# Fitting a nanobody to an antirepressor domain

How does a binder grip a surface that is partly oily and partly polar? This site on the target, an antirepressor protein C-terminal domain-containing protein, sets tyrosine rings and aliphatic side chains beside amides, a lysine and exposed backbone. Covering hydrocarbon is generally favorable, but a polar group that loses its water needs a new partner.

The target sequence: MGRRNHGDYVYTLKQAARLIGYHEHEFIDLMIERGILYQVCLTLYPKAKYLQEKLFIIMTDENQVNHSFVTDKGVNYLRDNL

The starting nanobody: QWQLVESGGGLVQAGGSLRLSCTASGFTVSDALMAWYRQTAGNEREWVAFIYGKDYIGYAKSVKGRFTISRDNAKNTVYLQMNSLKPEDTAVYYCATVDDNPPNGYAPAYWGQGTPVTVSS

The predicted pose of the binder on its target:
């Protein structure tokens, strides 16, 4: 179970990988290959269209570092499309 | 060819305001991860703010509440509204983006030439 965000659950990339049936590194590599995520330095970002479709969200932590999370909708999409 | 051109820098008294502009060519800012950085002599570039997509905006602690990032998609331009300026805000300000479709997954950064800002006491 992920964490709540405005009444909806969101999942880390590791949690989403587990829910869909991937090891974390395999999941991330596949999403990069499919052009769903890209890497800026040490941070993974979804392309803007996937944010607009609400498959992912970005949260900024207390150290001003961005983190990408997968929504419930995102998990369902990725289960069907990876 | 991707280019970013900053403008709006200059000399301003402490407590004053400036608006910086960053106009992009070769790509559309509405879908891009856009950021402002600043650099003082002898130091590495310091992140200031970002805007990404419709709803994702963030600020460095040192500028939060004083600076506002925004964009005008029709003009393909990103802005940094800088209010309540302090002498420590003196720097060269750079606009930056990344290519979100890199062949190897690692997004290269693109930088403007910078626009200098001096805040006098």
């Amino acid at each position: 179970m992920g964490r709540r965000n405005h009444g909806d659950y969101v999942y880390t990339l590791k949690q989403a990988a587990r829910l869909i049936g991937y090891h974390e590194h395999e999941f991330i590599d596949l999403m990069i290959e499919r052009g769903i995520l890209y890497q800026v330095c040490l941070t993974l970002y979804p392309k803007a269209k996937y944010l607009q479709e609400k498959l992912f969200i970005i949260m900024t932590d207390e150290n001003q570092v961005n983190h990408s999370f997968v929504t419930d909708k995102g998990v369902n999409y990725l289960r069907d499309n990876l | 060819q991707w280019q970013l051109v900053e403008s709006g820098g200059g000399l301003v008294q402490a407590g004053g305001s400036l608006r910086l502009s960053c106009t992009a060519s070769g790509f559309t800012v509405s879908d891009a991860l856009m950021a402002w950085y600043r650099q003082t002599a002898g130091n590495e570039r310091e992140w200031v703010a970002f805007i990404y997509g419709k709803d994702y905006i963030g600020y460095a602690k040192s500028v939060k509440g004083r600076f506002t990032i925004s964009r005008d998609n029709a003009k393909n331009t990103v802005y940094l509204q800088m209010n309540s300026l302090k002498p420590e805000d003196t720097a060269v300000y750079y606009c930056a983006t990344v290519d979100d479709n890199p062949p190897n997954g690692y997004a290269p950064a693109y930088w403007g030439q910078g626009t200098p800002v001096t805040v006098s006491s």

Every structure here, and every effect on binding, comes from a computer's assessment of a predicted interface rather than from measurement. Numbering runs sequentially along each chain, not by an antibody scheme. Each round alters the best design so far, called the parent, and is compared with it.

## The three CDR loops around the target's tyrosines

True or false: with Y56M/Y106T/A107Y, the nanobody binds less well than the parent? True, and the predicted loss is large. In the parent, binder Tyr56 rests on target Leu51, Ile57 and Ile58, and binder Tyr106 on target Cys41. Binder Ala107 lies against target Tyr38 and shares a backbone hydrogen bond with target Gln39. The variant cannot be placed reliably, and no single substitution can take the blame.

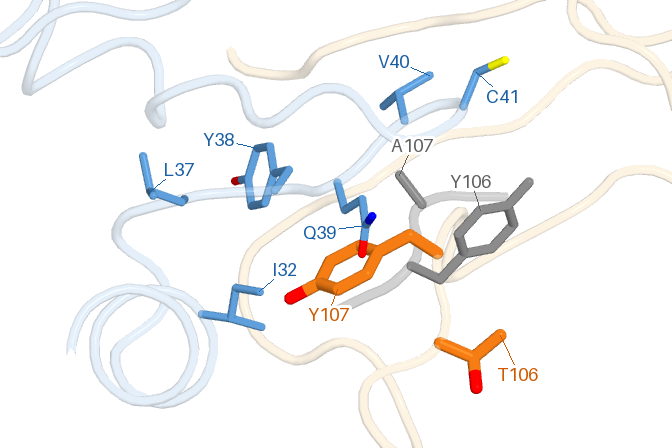
A107Y and Y106T, with old side chains gray and new ones orange, near target residues in blue, including Tyr38, Gln39 and Cys41. Only one of the repeated predictions is pictured each time, with dashes for its possible hydrogen bonds; some don't hold up in repeat predictions, and the text doesn't count them.

How does D100N bind compared with the parent? Far more weakly, by prediction. Asp100, in the binder's CDR3, sits against target Tyr38, and the variant yields no trustworthy arrangement to compare. Asparagine keeps the shape but drops the charge, so we might infer that an acid is useful here, with target Lys47 nearby.

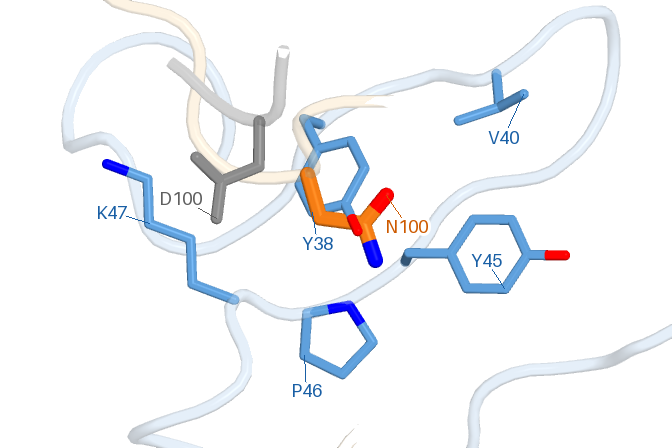
D100N laid onto the parent's pose, near target Tyr38, Tyr45 and Lys47.

Is Y52M a tighter or a looser binder than the parent? It is computed to be much looser. The binder's Tyr52, in CDR2, touches target Tyr38, Tyr45, Ala48, Leu51 and Ile58, and hydrogen bonds to the target's Tyr38 and the backbone of its Pro46 and Ala48. Flexible methionine may offer too little in exchange, though its placement is uncertain.

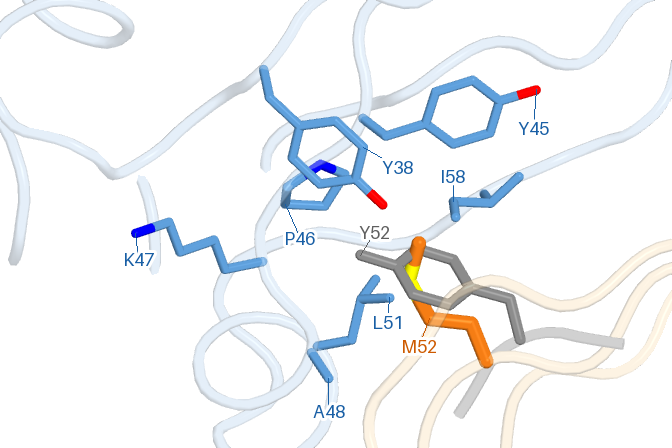
Y52M among target Tyr38, Tyr45, Ala48, Leu51 and Ile58.

Is it true that L33F weakens binding? Yes, predicted binding falls far below the parent's. Leu33, in the binder's CDR1, leans on target Tyr45. Phenylalanine is also hydrophobic, yet no dependable complex emerges. Perhaps the ring is hard to accommodate among this parent's other side chains.

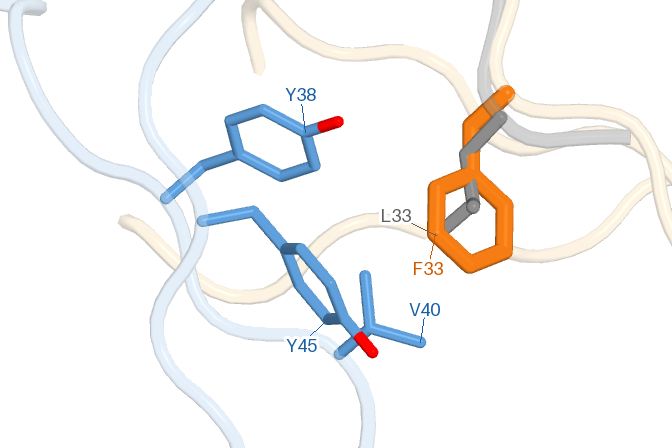
L33F beside target Tyr38, Val40 and Tyr45.

How, then, does L33Y compare with the parent? It too is modelled as far weaker. The leucine's contact with target Tyr45 gives way to an uncertain fit. Rings with and without a hydroxyl fare alike, which suggests a problem of bulk in these surroundings.

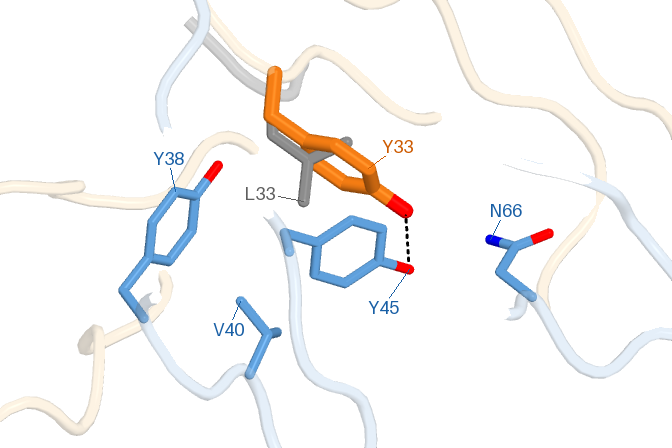
L33Y near target Tyr38, Tyr45 and Asn66.

## CDR3 along the target's strand and loop

Does V98L tighten or loosen the parent's hold? The prediction is a much looser hold. Binder Val98 meets target Val40, hydrocarbon against hydrocarbon. Leucine is longer and branches farther out, which may spoil the match, but its contacts cannot be read with confidence.

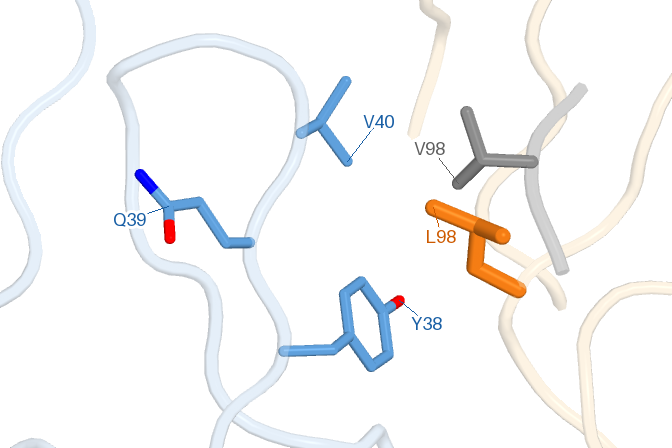
V98L opposite target Tyr38, Gln39 and Val40.

True or false: G105M binds less well than the parent? True, by a wide computed margin. Binder Gly105 hydrogen bonds to target Gln39, backbone to backbone, while the variant has no well-defined position. Glycine can adopt conformations and enter spaces that other residues cannot, and this pairing plausibly depends on that freedom.

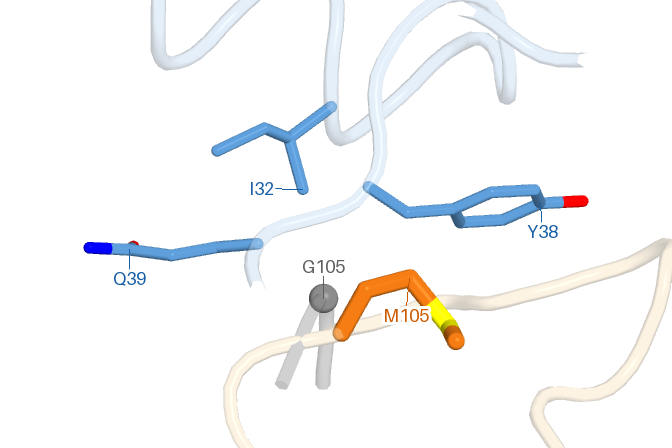
G105M near target Ile32, Tyr38 and Gln39.

What does N101E do to binding? It is expected to weaken it greatly. Binder Asn101 hydrogen bonds to target Lys47, so a salt bridge from glutamate sounds reasonable, yet no convincing complex appears. The contacts do not explain this result.

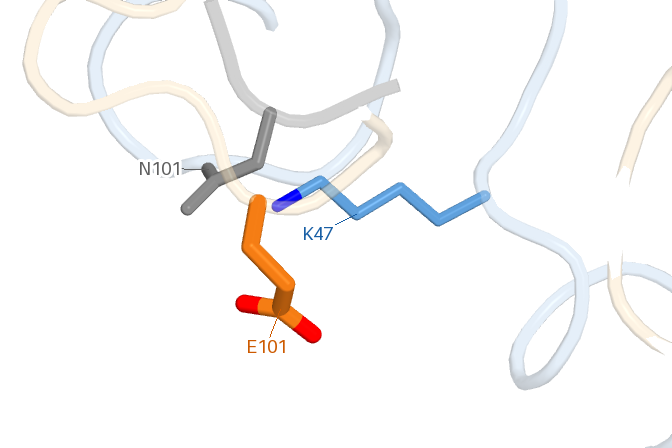
N101E beside target Lys47.

## CDR2 facing the target's helix

Is Y52D tighter or looser than the parent? Far looser in the prediction, with no reliable placement. The binder's tyrosine lies among hydrophobic groups, including target Ala48, Leu51 and Ile58. Aspartate would probably pay heavily to shed its water there.

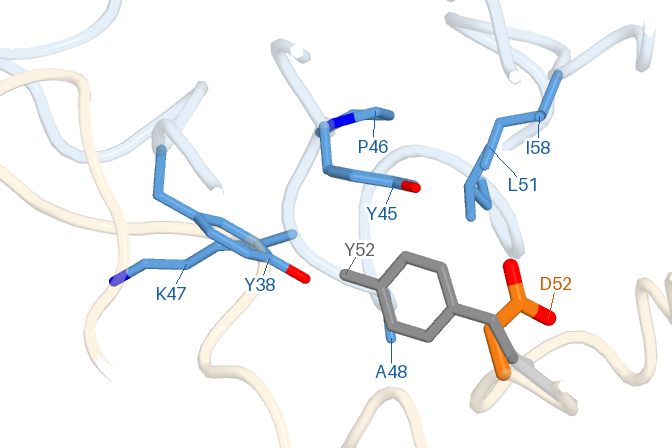
Y52D laid onto the parent's pose, among target Tyr45, Ala48, Leu51 and Ile58.

Is it true that L33S/F50W/Y52H falls short of the parent? Yes, far short in computed binding. Serine shortens the side chain facing target Tyr45, tryptophan enlarges the ring against target Asn66, and histidine brings a more polar ring toward target Leu51. The new contacts are uncertain, and the three effects cannot be separated.

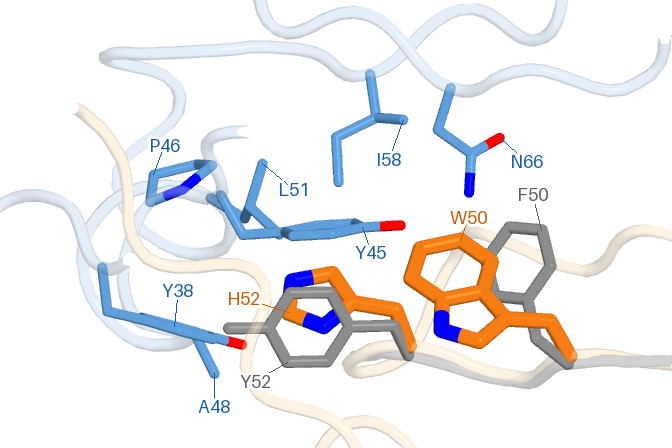
Y52H and F50W laid onto the parent's pose, near target Tyr45, Leu51, Ile58 and Asn66.

How does Y52I bind compared with the parent? More tightly, by prediction, and it becomes the new parent. Binder Ile52 gives up the tyrosine's hydrogen bonds and touches just Ala48 and Leu51 of the target's helix. Elsewhere, binder Trp47 shifts from target Gln64 to Thr60 and Asn66, and binder Phe50 gains target Ile58. The binder's Asp31 and Ala107 lose their packing against target Ala48 and Tyr38, respectively.

Since methionine fares badly, hydrophobicity alone is not the explanation. A compact, branched side chain may let the whole interface settle more comfortably.

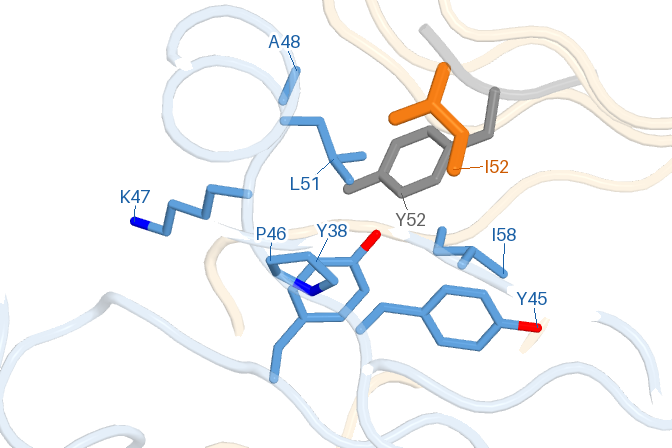
Y52I among target Tyr45, Ala48, Leu51 and Ile58.

## CDR3 and CDR1 beside target Tyr38 and Val40

Is D100E tighter or looser than this parent? It is predicted to be tighter, and the substitution is carried forward. Binder Glu100 keeps the aspartate's contact with target Tyr38, lies against target Lys47 and hydrogen bonds to the backbone of target Ala48. The extra methylene seems to supply reach while preserving the charge that asparagine lacks.

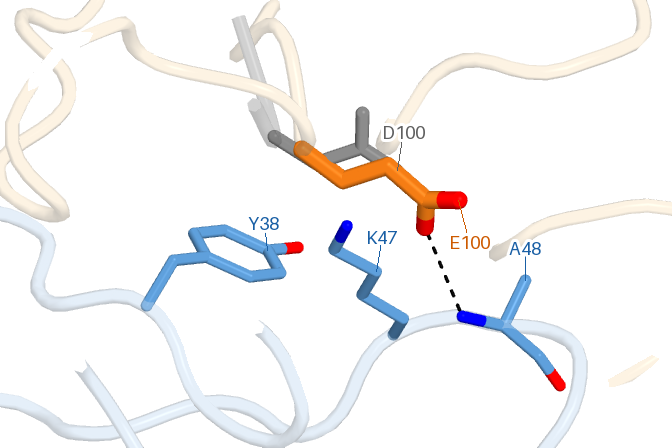
D100E with target Tyr38, Lys47 and Ala48.

True or false: with Y106R, the nanobody no longer binds as well as the parent? True, modelled binding is weaker, so the tyrosine stays. In this parent, binder Tyr106 rests against target Gln39, whereas arginine only grazes the target's Gln39 and Cys41. A broad ring probably covers this patch better than a mobile, charged chain.

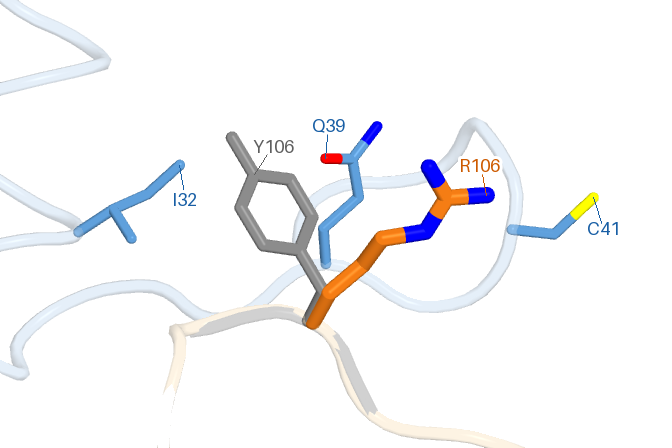
Y106R near target Ile32, Gln39 and Cys41.

How does L33F/N101Q/A109L compare with the parent? It is computed to bind more tightly, and all three substitutions are kept. Binder Phe33 retains the leucine's contact with target Tyr45. Binder Gln101 merely brushes target Lys47, losing the asparagine's hydrogen bond, while binder Leu109 reaches target Val40, where alanine has no steady contact. The binder's Phe50 and Ile52 also close on target Tyr45, and its Glu100 trades packing against target Lys47 for a hydrogen bond to target Tyr38.

Recall that L33F alone does badly in the starting design. The smaller residue now at binder position 52 may leave room for the ring, or the companion substitutions may compensate. This round isolates none of them.

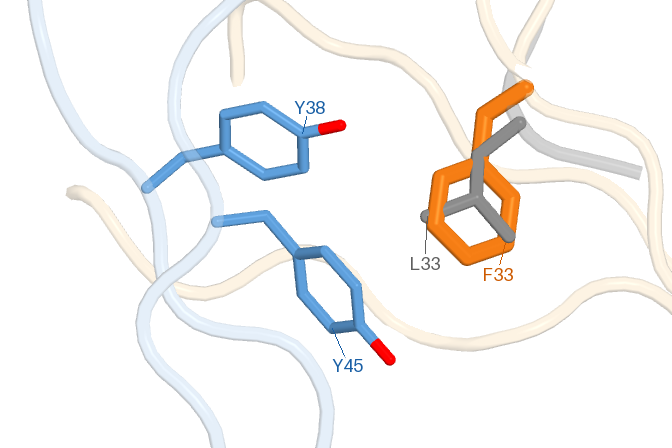
L33F beside target Tyr38 and Tyr45.

## CDR2 against target Ile58

Does Y56A make a tighter or a looser binder than the parent? Looser, the prediction says, and it is set aside. Binder Tyr56 covers target Leu51 and Ile58 and hydrogen bonds to the latter's backbone, while alanine keeps only the Leu51 contact. Binder Phe50 also loses target Tyr45. A new salt bridge from binder Asp55 to target Lys54, and packing of binder Glu100 and Gln101 against target Lys47, apparently cannot repay these losses.

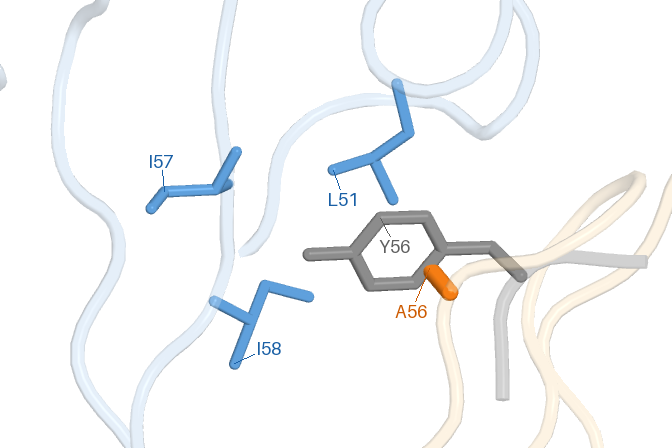
Y56A opposite target Leu51, Ile57 and Ile58.

Is it true that F50E binds less well than the parent? Yes, the predicted drop is large, and the parent stands. Binder Glu50 still touches target Tyr45 and gains hydrogen bonds to it and to target Asn66, while binder Glu100 and Gln101 settle against target Lys47. But the phenylalanine's contact with target Ile58 disappears, and binder Tyr56 lets go of target Leu51. The new bonds probably cannot offset lost hydrophobic cover and the cost of burying a charge.

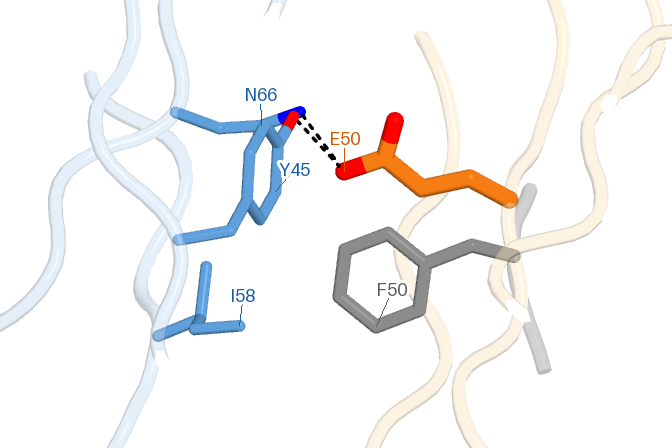
F50E among target Tyr45, Ile58 and Asn66.

## The whole interface

The best design overall is L33F/Y52I/D100E/N101Q/A109L. Its interface is modelled with confidence, and it is predicted to bind far better than the start.

Its sequence: QWQLVESGGGLVQAGGSLRLSCTASGFTVSDAFMAWYRQTAGNEREWVAFIIGKDYIGYAKSVKGRFTISRDNAKNTVYLQMNSLKPEDTAVYYCATVDEQPPNGYAPLYWGQGTPVTVSS

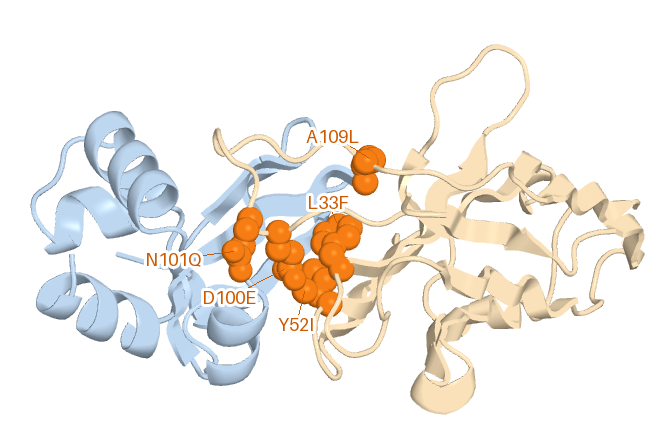
The whole final complex, with the target pale blue, the binder pale orange and side chains that differ from the start as orange spheres.

So what does this target want? The predictions favor a fitted hydrophobic cluster over its Tyr45, Ala48, Leu51 and Ile58, built from the binder's aromatic Phe50 and Tyr56 and compact Ile52. Binder Phe33 joins in, though its value appears to depend on context, and framework Trp47 covers target Thr60 and Asn66.

In the binder's CDR3, they favor a long acid at position 100, reaching target Tyr38 and the Ala48 backbone. They also favor keeping binder Gly105 and Ala107 paired with the backbone of target Gln39, with a ring between them at 106. Binder Val98 and Leu109 cover target Val40, although the leucine is never tested alone.

The predictions argue against acids at binder positions 50, 52 and 101, methionine at 52, a neutral amide at 100, added bulk at 98 or 105, and removing the rings at 56 or 106. At this site, they tend to reward a well-fitting hydrophobic shape over a hydrogen bond gained at its expense.